Side-chain swaps in a minibinder against L-2-amino-thiazoline-4-carboxylic acid hydrolase

The target is L-2-amino-thiazoline-4-carboxylic acid hydrolase from Eubacteriales.

Target sequence: MAIKNNENPVMETVAVNRSQIEHRATWMGLIYDEMKKEGLDAEGIIRRAIKRTGCIHGEGFRKQCADPADGSQFCQVFLGTEDNVGPQTFGMDHICSDRDNVSVEFHYCALVSAWKKLGFDDETCALLCDIAMDGDRGIAEAMGMTLDLTDTIAKGCETCKLHFYK

Starting binder: GSEVIARMRLILLLLFGIFPGSPPADAYIRAFEEYAKKKRDDDDDDLSDDELIELFIPFIQRLQYRFF

Structure prediction before any mutation:
Amino acid sequence: MAIKNNENPVMETVAVNRSQIEHRATWMGLIYDEMKKEGLDAEGIIRRAIKRTGCIHGEGFRKQCADPADGSQFCQVFLGTEDNVGPQTFGMDHICSDRDNVSVEFHYCALVSAWKKLGFDDETCALLCDIAMDGDRGIAEAMGMTLDLTDTIAKGCETCKLHFYK
Amino acid sequence: GSEVIARMRLILLLLFGIFPGSPPADAYIRAFEEYAKKKRDDDDDDLSDDELIELFIPFIQRLQYRFF
């Protein structure tokens, strides 16, 4: 129920990357809030825009895979398993993949960190997280996969549990 | 050299909207230099400036294109 986010200290480059994610989360959260104040369909509009963005970015990930039908290559690219910043940014572990599956647990969410700083309540953070995941659902679609999120920190879970499959 | 760093700064500005000399720009270049050093050590090959730039762009994309 209550949101718990693991705020452990990290290297400067990881902290800077987290701040970049917080920047886009802040934009999204405040745009949502202002649209809601205007009586607009804030959720629907933002979901469509974020999904469209994810599909565009997903093509970028697809191009980095020598075989884009191989979930293990997608895992390496999307999670940055050989990179030195990406995995630490979200405190990733339990990374598993094969041709048809990618799974991972995140122990930290920079999006939630930003929304809590803005003063959004737990229910709004959970909604904003689900809206933001339409971006990663768009990435999954570009890879011919489906993204399932069984658990998220924004919903009060200990970790985010992501599973891409086909 | 310093020419490849200038190219990286230009790429961050023009493709990713990250201003030269800003903390994110400096941090991303430092992170990439560490990544590239490990890549060179693992592959036993020196990387030309053009090869570094070709690795740099997707390296930044992997950090910027993910919604997390």

Every structure and binding effect described here was computed, not measured.

Trial 1 made the swaps L10E+A27V+R66H in the binder. Leu10 had no steady target contact, Ala27 lay against the target's Thr13 and Val16, and Arg66 packed on Phe78 and hydrogen-bonded to its backbone. Predicted stability was about unchanged, so the start remained the working design. Val27 also reached the target's Glu12, while His66 traded hydrogen bonds for packing on Leu79 and Phe90. Gains and losses may have cancelled.

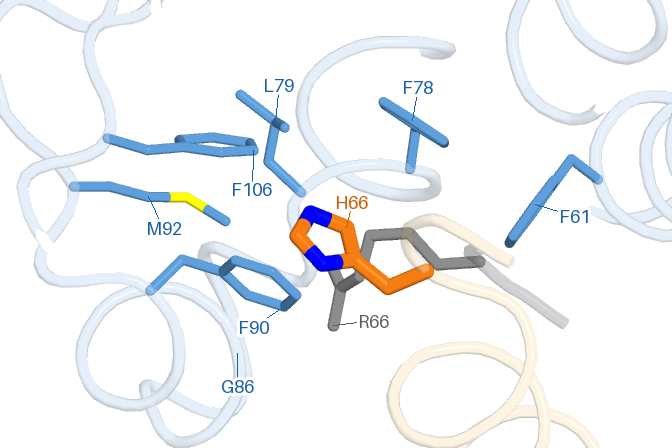
R66H near the target's Phe78, Leu79 and Phe90, with the old side chain gray, the new one orange and target residues blue. Only one of the repeated predictions is pictured each time, with dashes for its possible hydrogen bonds; a bond that most other predictions lack is treated as absent in the text.

Trial 2 tried V4L+L14A, at first-helix positions with no lasting hold on the target. The pair was predicted to leave the complex about as stable and was not kept. Neither new residue engaged the target, which probably explains the indifference.

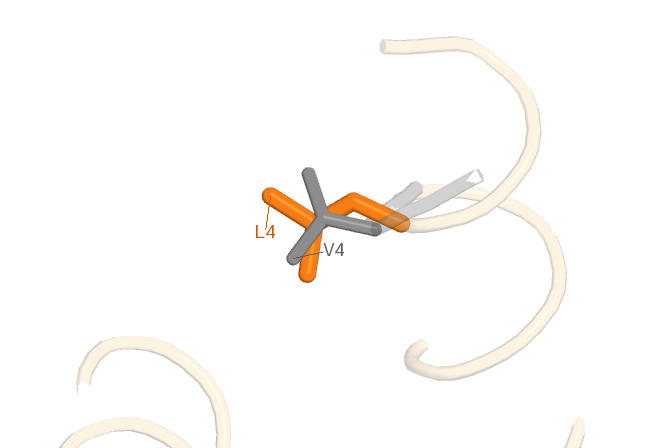
V4L, with no target residue close enough to draw.

Trial 3 combined A31I+R66E+F68P. Ala31 touched the target's Thr13, Arg66 held Phe78, and the terminal Phe68 sat among Phe90, Phe106, Met133, Asp136 and Leu162. These swaps were predicted to destabilize the complex severely, and no reliable pose emerged. Proline cannot fill the space of a phenyl ring, and glutamate likely suits the greasy surroundings poorly, but the blame cannot be divided.

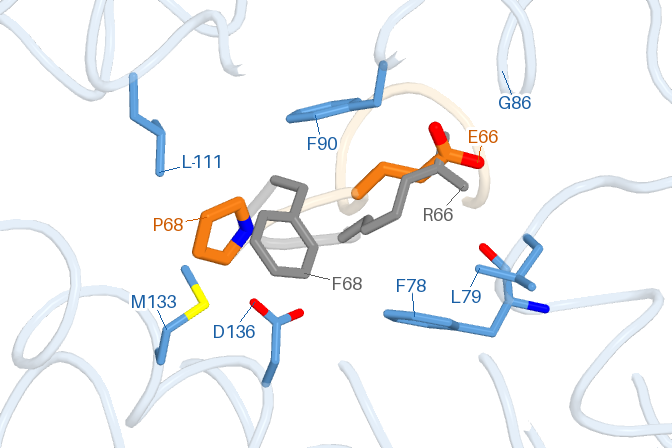
F68P and R66E laid onto the earlier design's pose, near the target's Phe78, Phe90 and Met133.

Trial 4 introduced Y28T+Y35K+Q61W. Tyr28 hydrogen-bonded to the target's Asn17 and packed on Gln20, Tyr35 rested on Asp83, and Gln61 hydrogen-bonded to the target's Gln64. A large destabilization was predicted. The variant could not be placed with confidence, perhaps because short threonine cannot span Tyr28's reach and tryptophan is a bulky substitute for a polar contact.

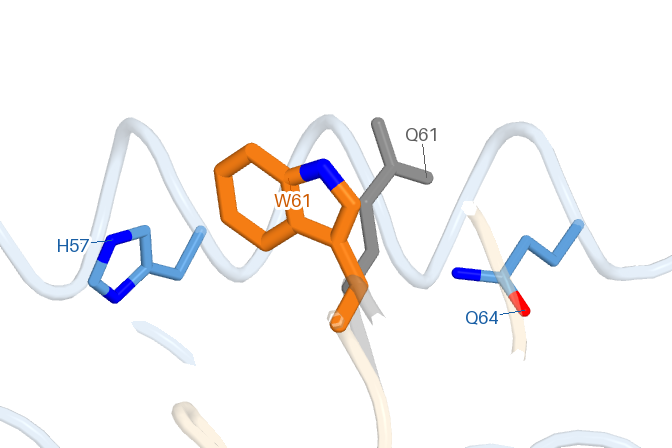
Q61W beside the target's His57 and Gln64.

Trial 5 was I18V+F68I. Ile18 only grazed the target's Gln20, while Phe68 occupied the pocket lined by Phe90, Phe106 and Met133. The swaps were predicted to destabilize the complex, and the pose became uncertain. Since Ile18 contributed so little contact, the lost ring is the likelier cause: isoleucine is hydrophobic too, but shorter and branched.

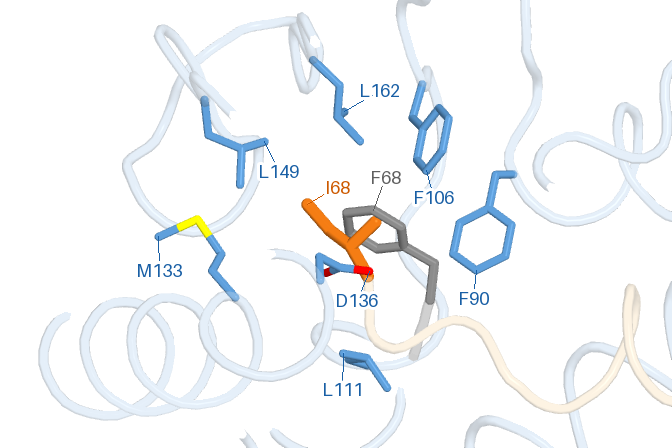
F68I among the target's Phe90, Phe106, Met133 and Leu162.

Trial 6 paired R62A+F68Y. Arg62 formed a salt bridge with the target's Asp83, hydrogen-bonded to its Gln64 and packed on Val77, and Phe68 was in the same pocket. Here the prediction was a less stable complex, without a trustworthy pose. Tyrosine's hydroxyl may fit badly in a mostly nonpolar pocket, although removing the arginine could also be responsible.

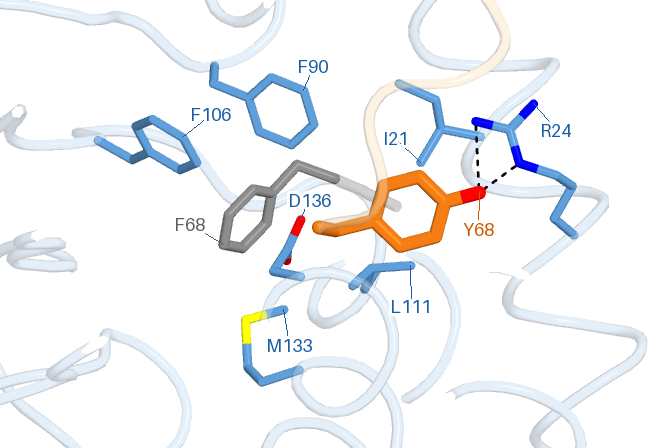
F68Y near the target's Phe90, Phe106 and Asp136.

Trial 7 brought together P23Y+A27V+F59W. Pro23 brushed the target's Val16, Ala27 lay on Thr13 and Val16, and Phe59 packed on Asp83. The set was predicted to stabilize the complex and became the working design. Tyr23 hydrogen-bonded to the target's Glu12 and packed on Glu12 and Val16, Val27 extended to Glu12, and Trp59 hydrogen-bonded to Asp83. Aromatics with a hydrogen-bond donor plausibly suit these acidic patches, offering both surface and a partner for the carboxylate.

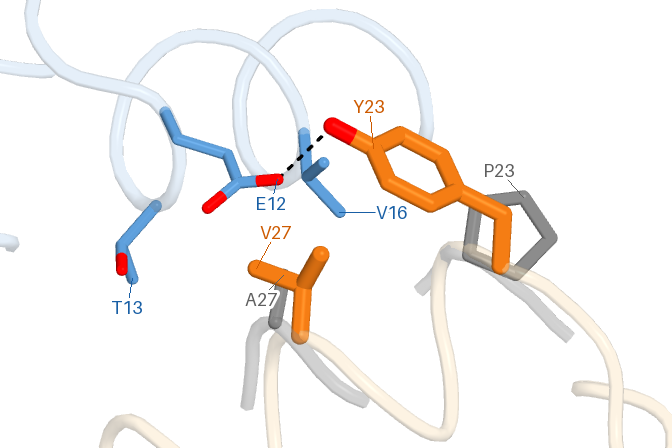
A27V and P23Y against the target's Glu12, Thr13 and Val16.

Trial 8 applied Y28G+L63V. Tyr28 covered the target's Val16, Asn17 and Gln20, while Leu63 packed on Val85 and made a backbone hydrogen bond to Asn17. Predicted stability fell sharply, and no dependable pose was found. Both swaps remove packing surface, and both glycine and valine are poorer helix formers, so the binder's own shape may have suffered too.

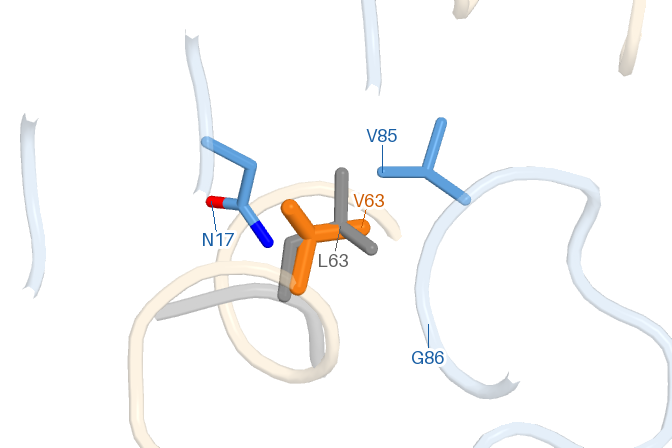
L63V near the target's Asn17, Val85 and Gly86.

Trial 9 tested D42R+R66H. Asp42 had no regular target partner, and Arg66 packed on the target's Phe78 and Phe90, with hydrogen bonds involving Phe78 and Arg24. A more stable complex was predicted, and both swaps were carried forward. His66 kept the aromatic packing without those bonds, and Arg42 made no steady contact. The binder's Ala31, Tyr35 and Trp59 picked up the target's Asn84. Less negative charge near an acidic target loop may have helped, but neither swap was isolated.

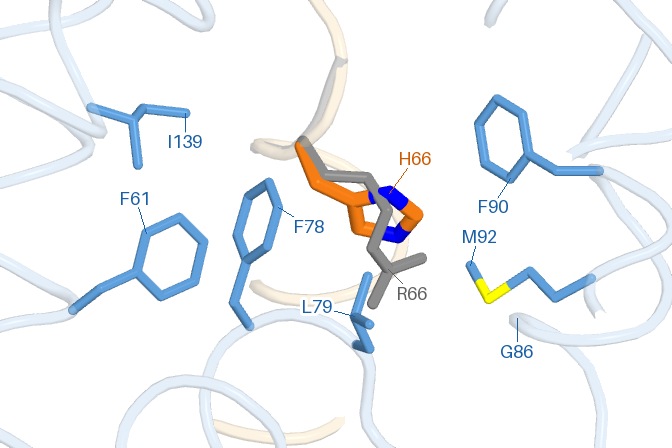
R66H beside the target's Phe78, Leu79 and Phe90.

Trial 10 made V27A+S48D. Val27 packed on the target's Glu12, Thr13 and Val16, whereas Ser48, in a loop, had no consistent contact. This pair was predicted to destabilize the complex. Ala27 packed only on Val16, with a backbone hydrogen bond to Thr13, and Asp48 found no partner. The smaller side chain probably covered the target helix less well, though the added charge may also count.

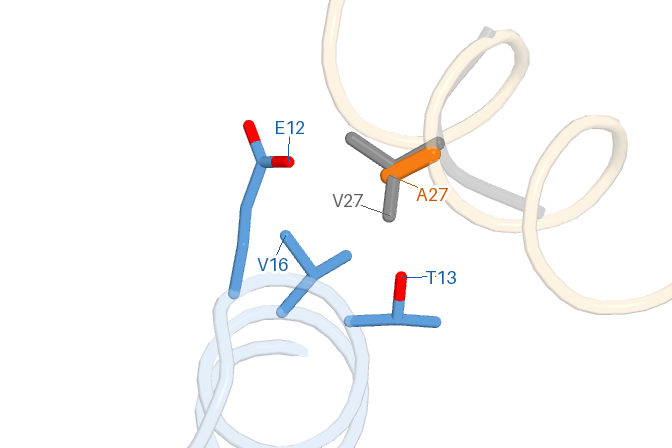
V27A facing the target's Glu12, Thr13 and Val16.

Trial 11 used Y23K+V27A+W59F. Tyr23 hydrogen-bonded to the target's Glu12 and packed on Val16, Val27 covered the same patch, and Trp59 now hydrogen-bonded to Asn84. The complex was predicted to lose stability. Lys23 formed a salt bridge with Glu12, but Ala27 no longer reached that residue, and Phe59 only packed on Asp83. An exposed charge pair apparently did not repay the lost bulk and hydrogen bonding.

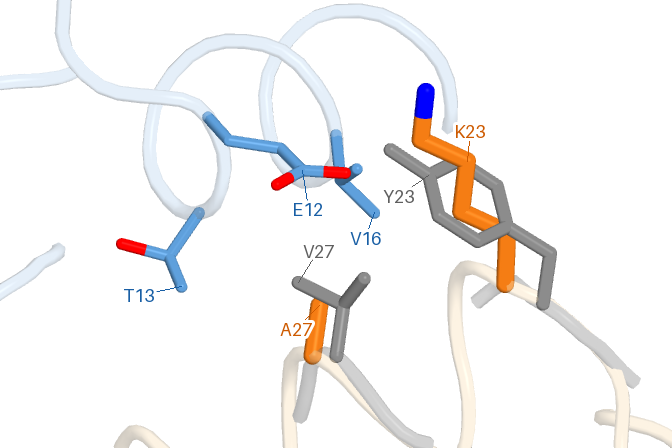
Y23K and V27A near the target's Glu12, Thr13 and Val16.

Trial 12 examined Q64L+Y65N. The binder's Gln64 skimmed the target's Asn17, Gln20 and Arg24, and Tyr65 packed on His57 and Phe61, with a backbone hydrogen bond to His57. No real change in stability was predicted, and the working design stood. Leu64 was just as loosely engaged, and Asn65 kept the packing without the hydrogen bond, suggesting that a ring is not essential at 65.

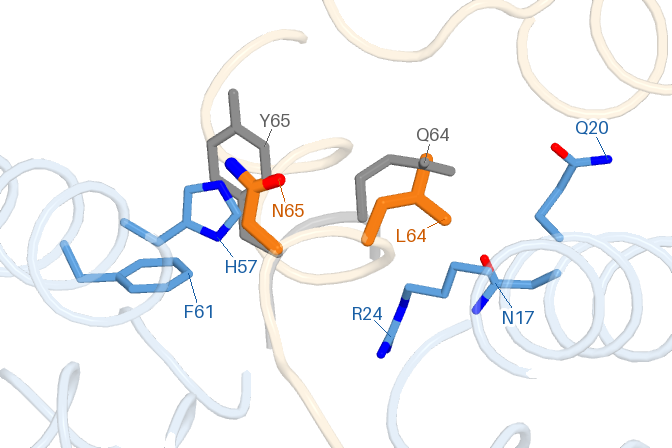
Y65N and Q64L near the target's Asn17, Arg24, His57 and Phe61.

Trial 13 was L13Q+P58A. Leu13 had no steady target contact, and Pro58 only just reached the target's Gln64. Together they were predicted to stabilize the complex, giving a new working design. Neither position gained contacts, and shifts elsewhere were mixed, so the interface does not explain this. Replacing a proline with alanine may have steadied the binder's third helix.

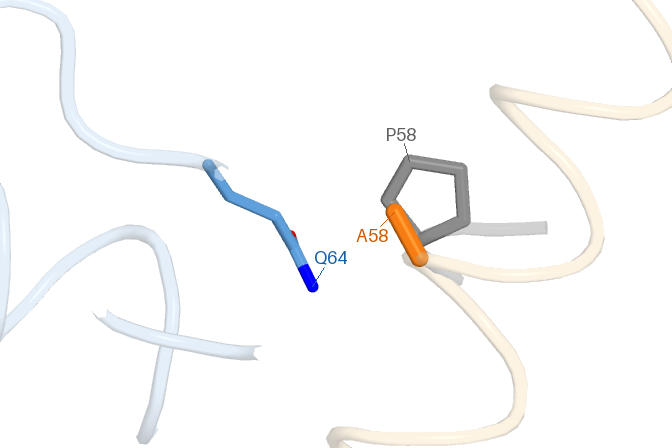
P58A beside the target's Gln64.

Trial 14 combined D43E+R62S+Q64L. Asp43 had no stable partner, Arg62 bridged to the target's Asp83 and packed on Val77, Phe78 and Gly80, and the binder's Gln64 now hydrogen-bonded to Asn17 and Arg24. The prediction was a stabilized complex, and all three were kept. Ser62 made only glancing contact, Leu64 retained just the backbone bond to Arg24, and Glu43 sat near the like-charged Glu82. The binder's Trp59 regained its bond to Asp83, yet the contacts hardly account for the gain. Arg62 was evidently dispensable here.

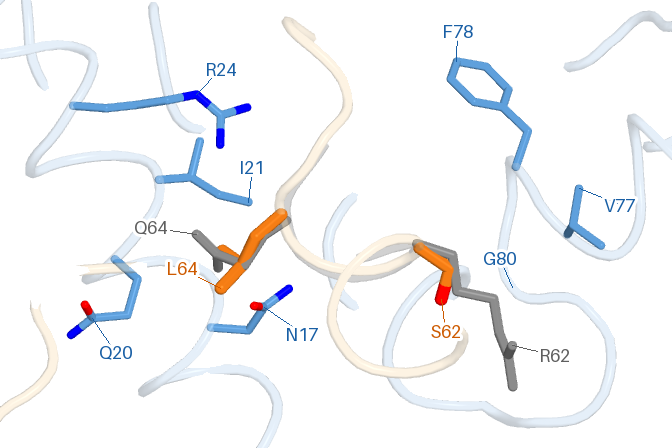
R62S and Q64L near the target's Asn17, Arg24, Val77 and Phe78.

Trial 15 tried S62Q+L64F+F68W. Ser62 grazed the target's Val77 and Gly80, Leu64 bonded to Arg24 through the backbone, and Phe68 nestled against Phe78, Leu79, Phe90, Phe106 and Met133. The swaps were predicted to destabilize the complex greatly. Gln62 hydrogen-bonded to the backbone of Gly80 and Phe64 packed on Gln20, but Trp68 lay outside the pocket, against Arg24, Met28 and Ile50. The indole was probably too large for the original site.

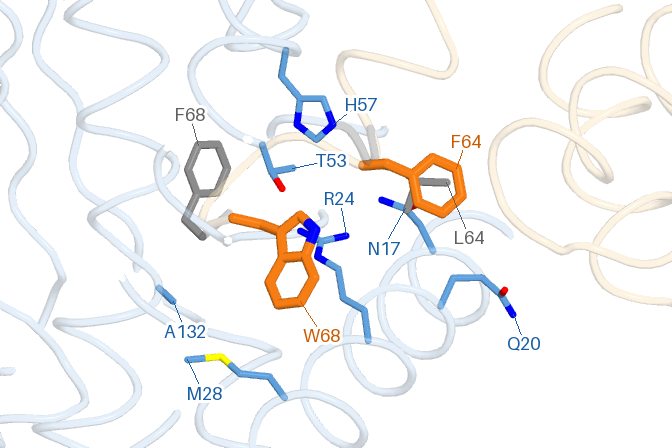
F68W and L64F, with the old binder laid onto the new pose, near the target's Gln20, Arg24 and Met28.

Trial 16 paired I18A+H66F. Ile18 now packed on the target's Gln20, and His66 touched Ile21, Phe78 and Phe90 while hydrogen-bonding to Arg24. A steep drop in stability was predicted. Ala18 lost its contact. Phe66 spread onto Leu79, Met92 and Phe106, but held Arg24 only through the backbone. Extra hydrophobic contact seemingly failed to offset the lost polar bond, the lost isoleucine packing, or both.

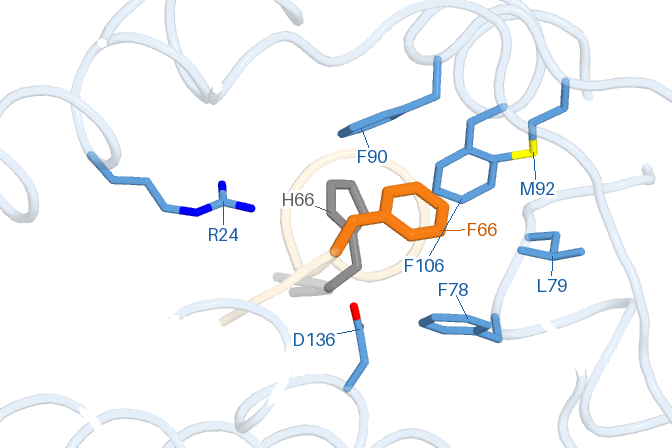
H66F among the target's Arg24, Phe78, Phe90 and Met92.

Trial 17 made Y23K+V27A. Tyr23 and Val27 both packed on the target's Glu12 and Val16, with Tyr23 hydrogen-bonded to Glu12 and Val27 also on Thr13. The pair was predicted to destabilize the complex. Lys23 scarcely reached Glu12, and Ala27 held only Val16. As in trial 11, but with Trp59 intact, thinner coverage of this helix is the likely cause.

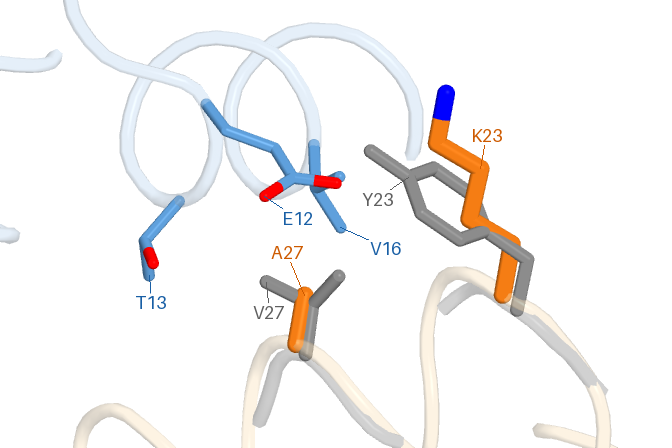
V27A and Y23K opposite the target's Glu12, Thr13 and Val16.

The best design overall came from trial 14 and carried L13Q+P23Y+A27V+D42R+D43E+P58A+F59W+R62S+Q64L+R66H. It was predicted to form a far more stable complex than the start, with a confidently modelled interface.

Final binder: GSEVIARMRLILQLLFGIFPGSYPADVYIRAFEEYAKKKRDREDDDLSDDELIELFIAWIQSLLYHFF

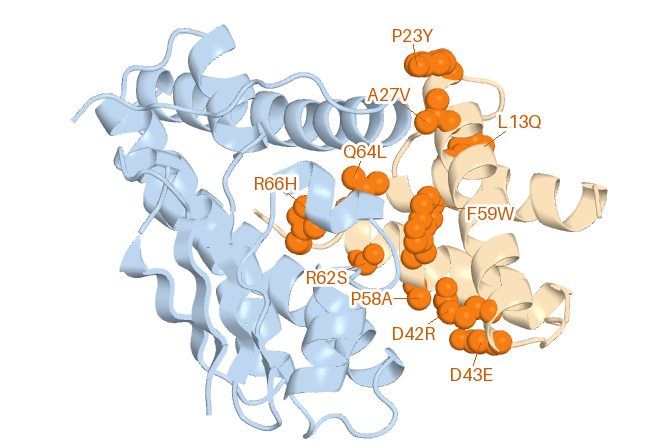
The whole final complex, with the target pale blue, the binder pale orange and side chains that differ from the start as orange spheres.

The predictions favor an aromatic tail anchored in the target's hydrophobic pocket, bearing in mind that swaps were always tested in groups. Binder position 68 appears to need phenylalanine against the target's Phe78, Phe90, Phe106 and Met133, since every variant with proline, isoleucine, tyrosine or tryptophan there fared worse. Phe67, never varied, packs along the target's Ile50, Thr53 and Ile139. At 66, histidine offers both packing and a hydrogen bond to the target's Arg24, and arginine was workable, whereas glutamate and phenylalanine appeared only in much poorer variants.

Along the target helix from Glu12 to Gln20, the predictions favor coverage by the binder's Tyr23, Val27 and Tyr28, with Arg30 pairing with Glu12. At the target's acidic Glu82 and Asp83, they favor hydrogen-bonding aromatics, Tyr35 and Trp59, supported by Lys39 and by Leu63 on nearby Val85. Binder positions 62, 64 and 65 look more forgiving. The changes to avoid are shrinking Ile18, Val27, Tyr28 or Leu63, trading Tyr23 for lysine, and altering the terminal ring.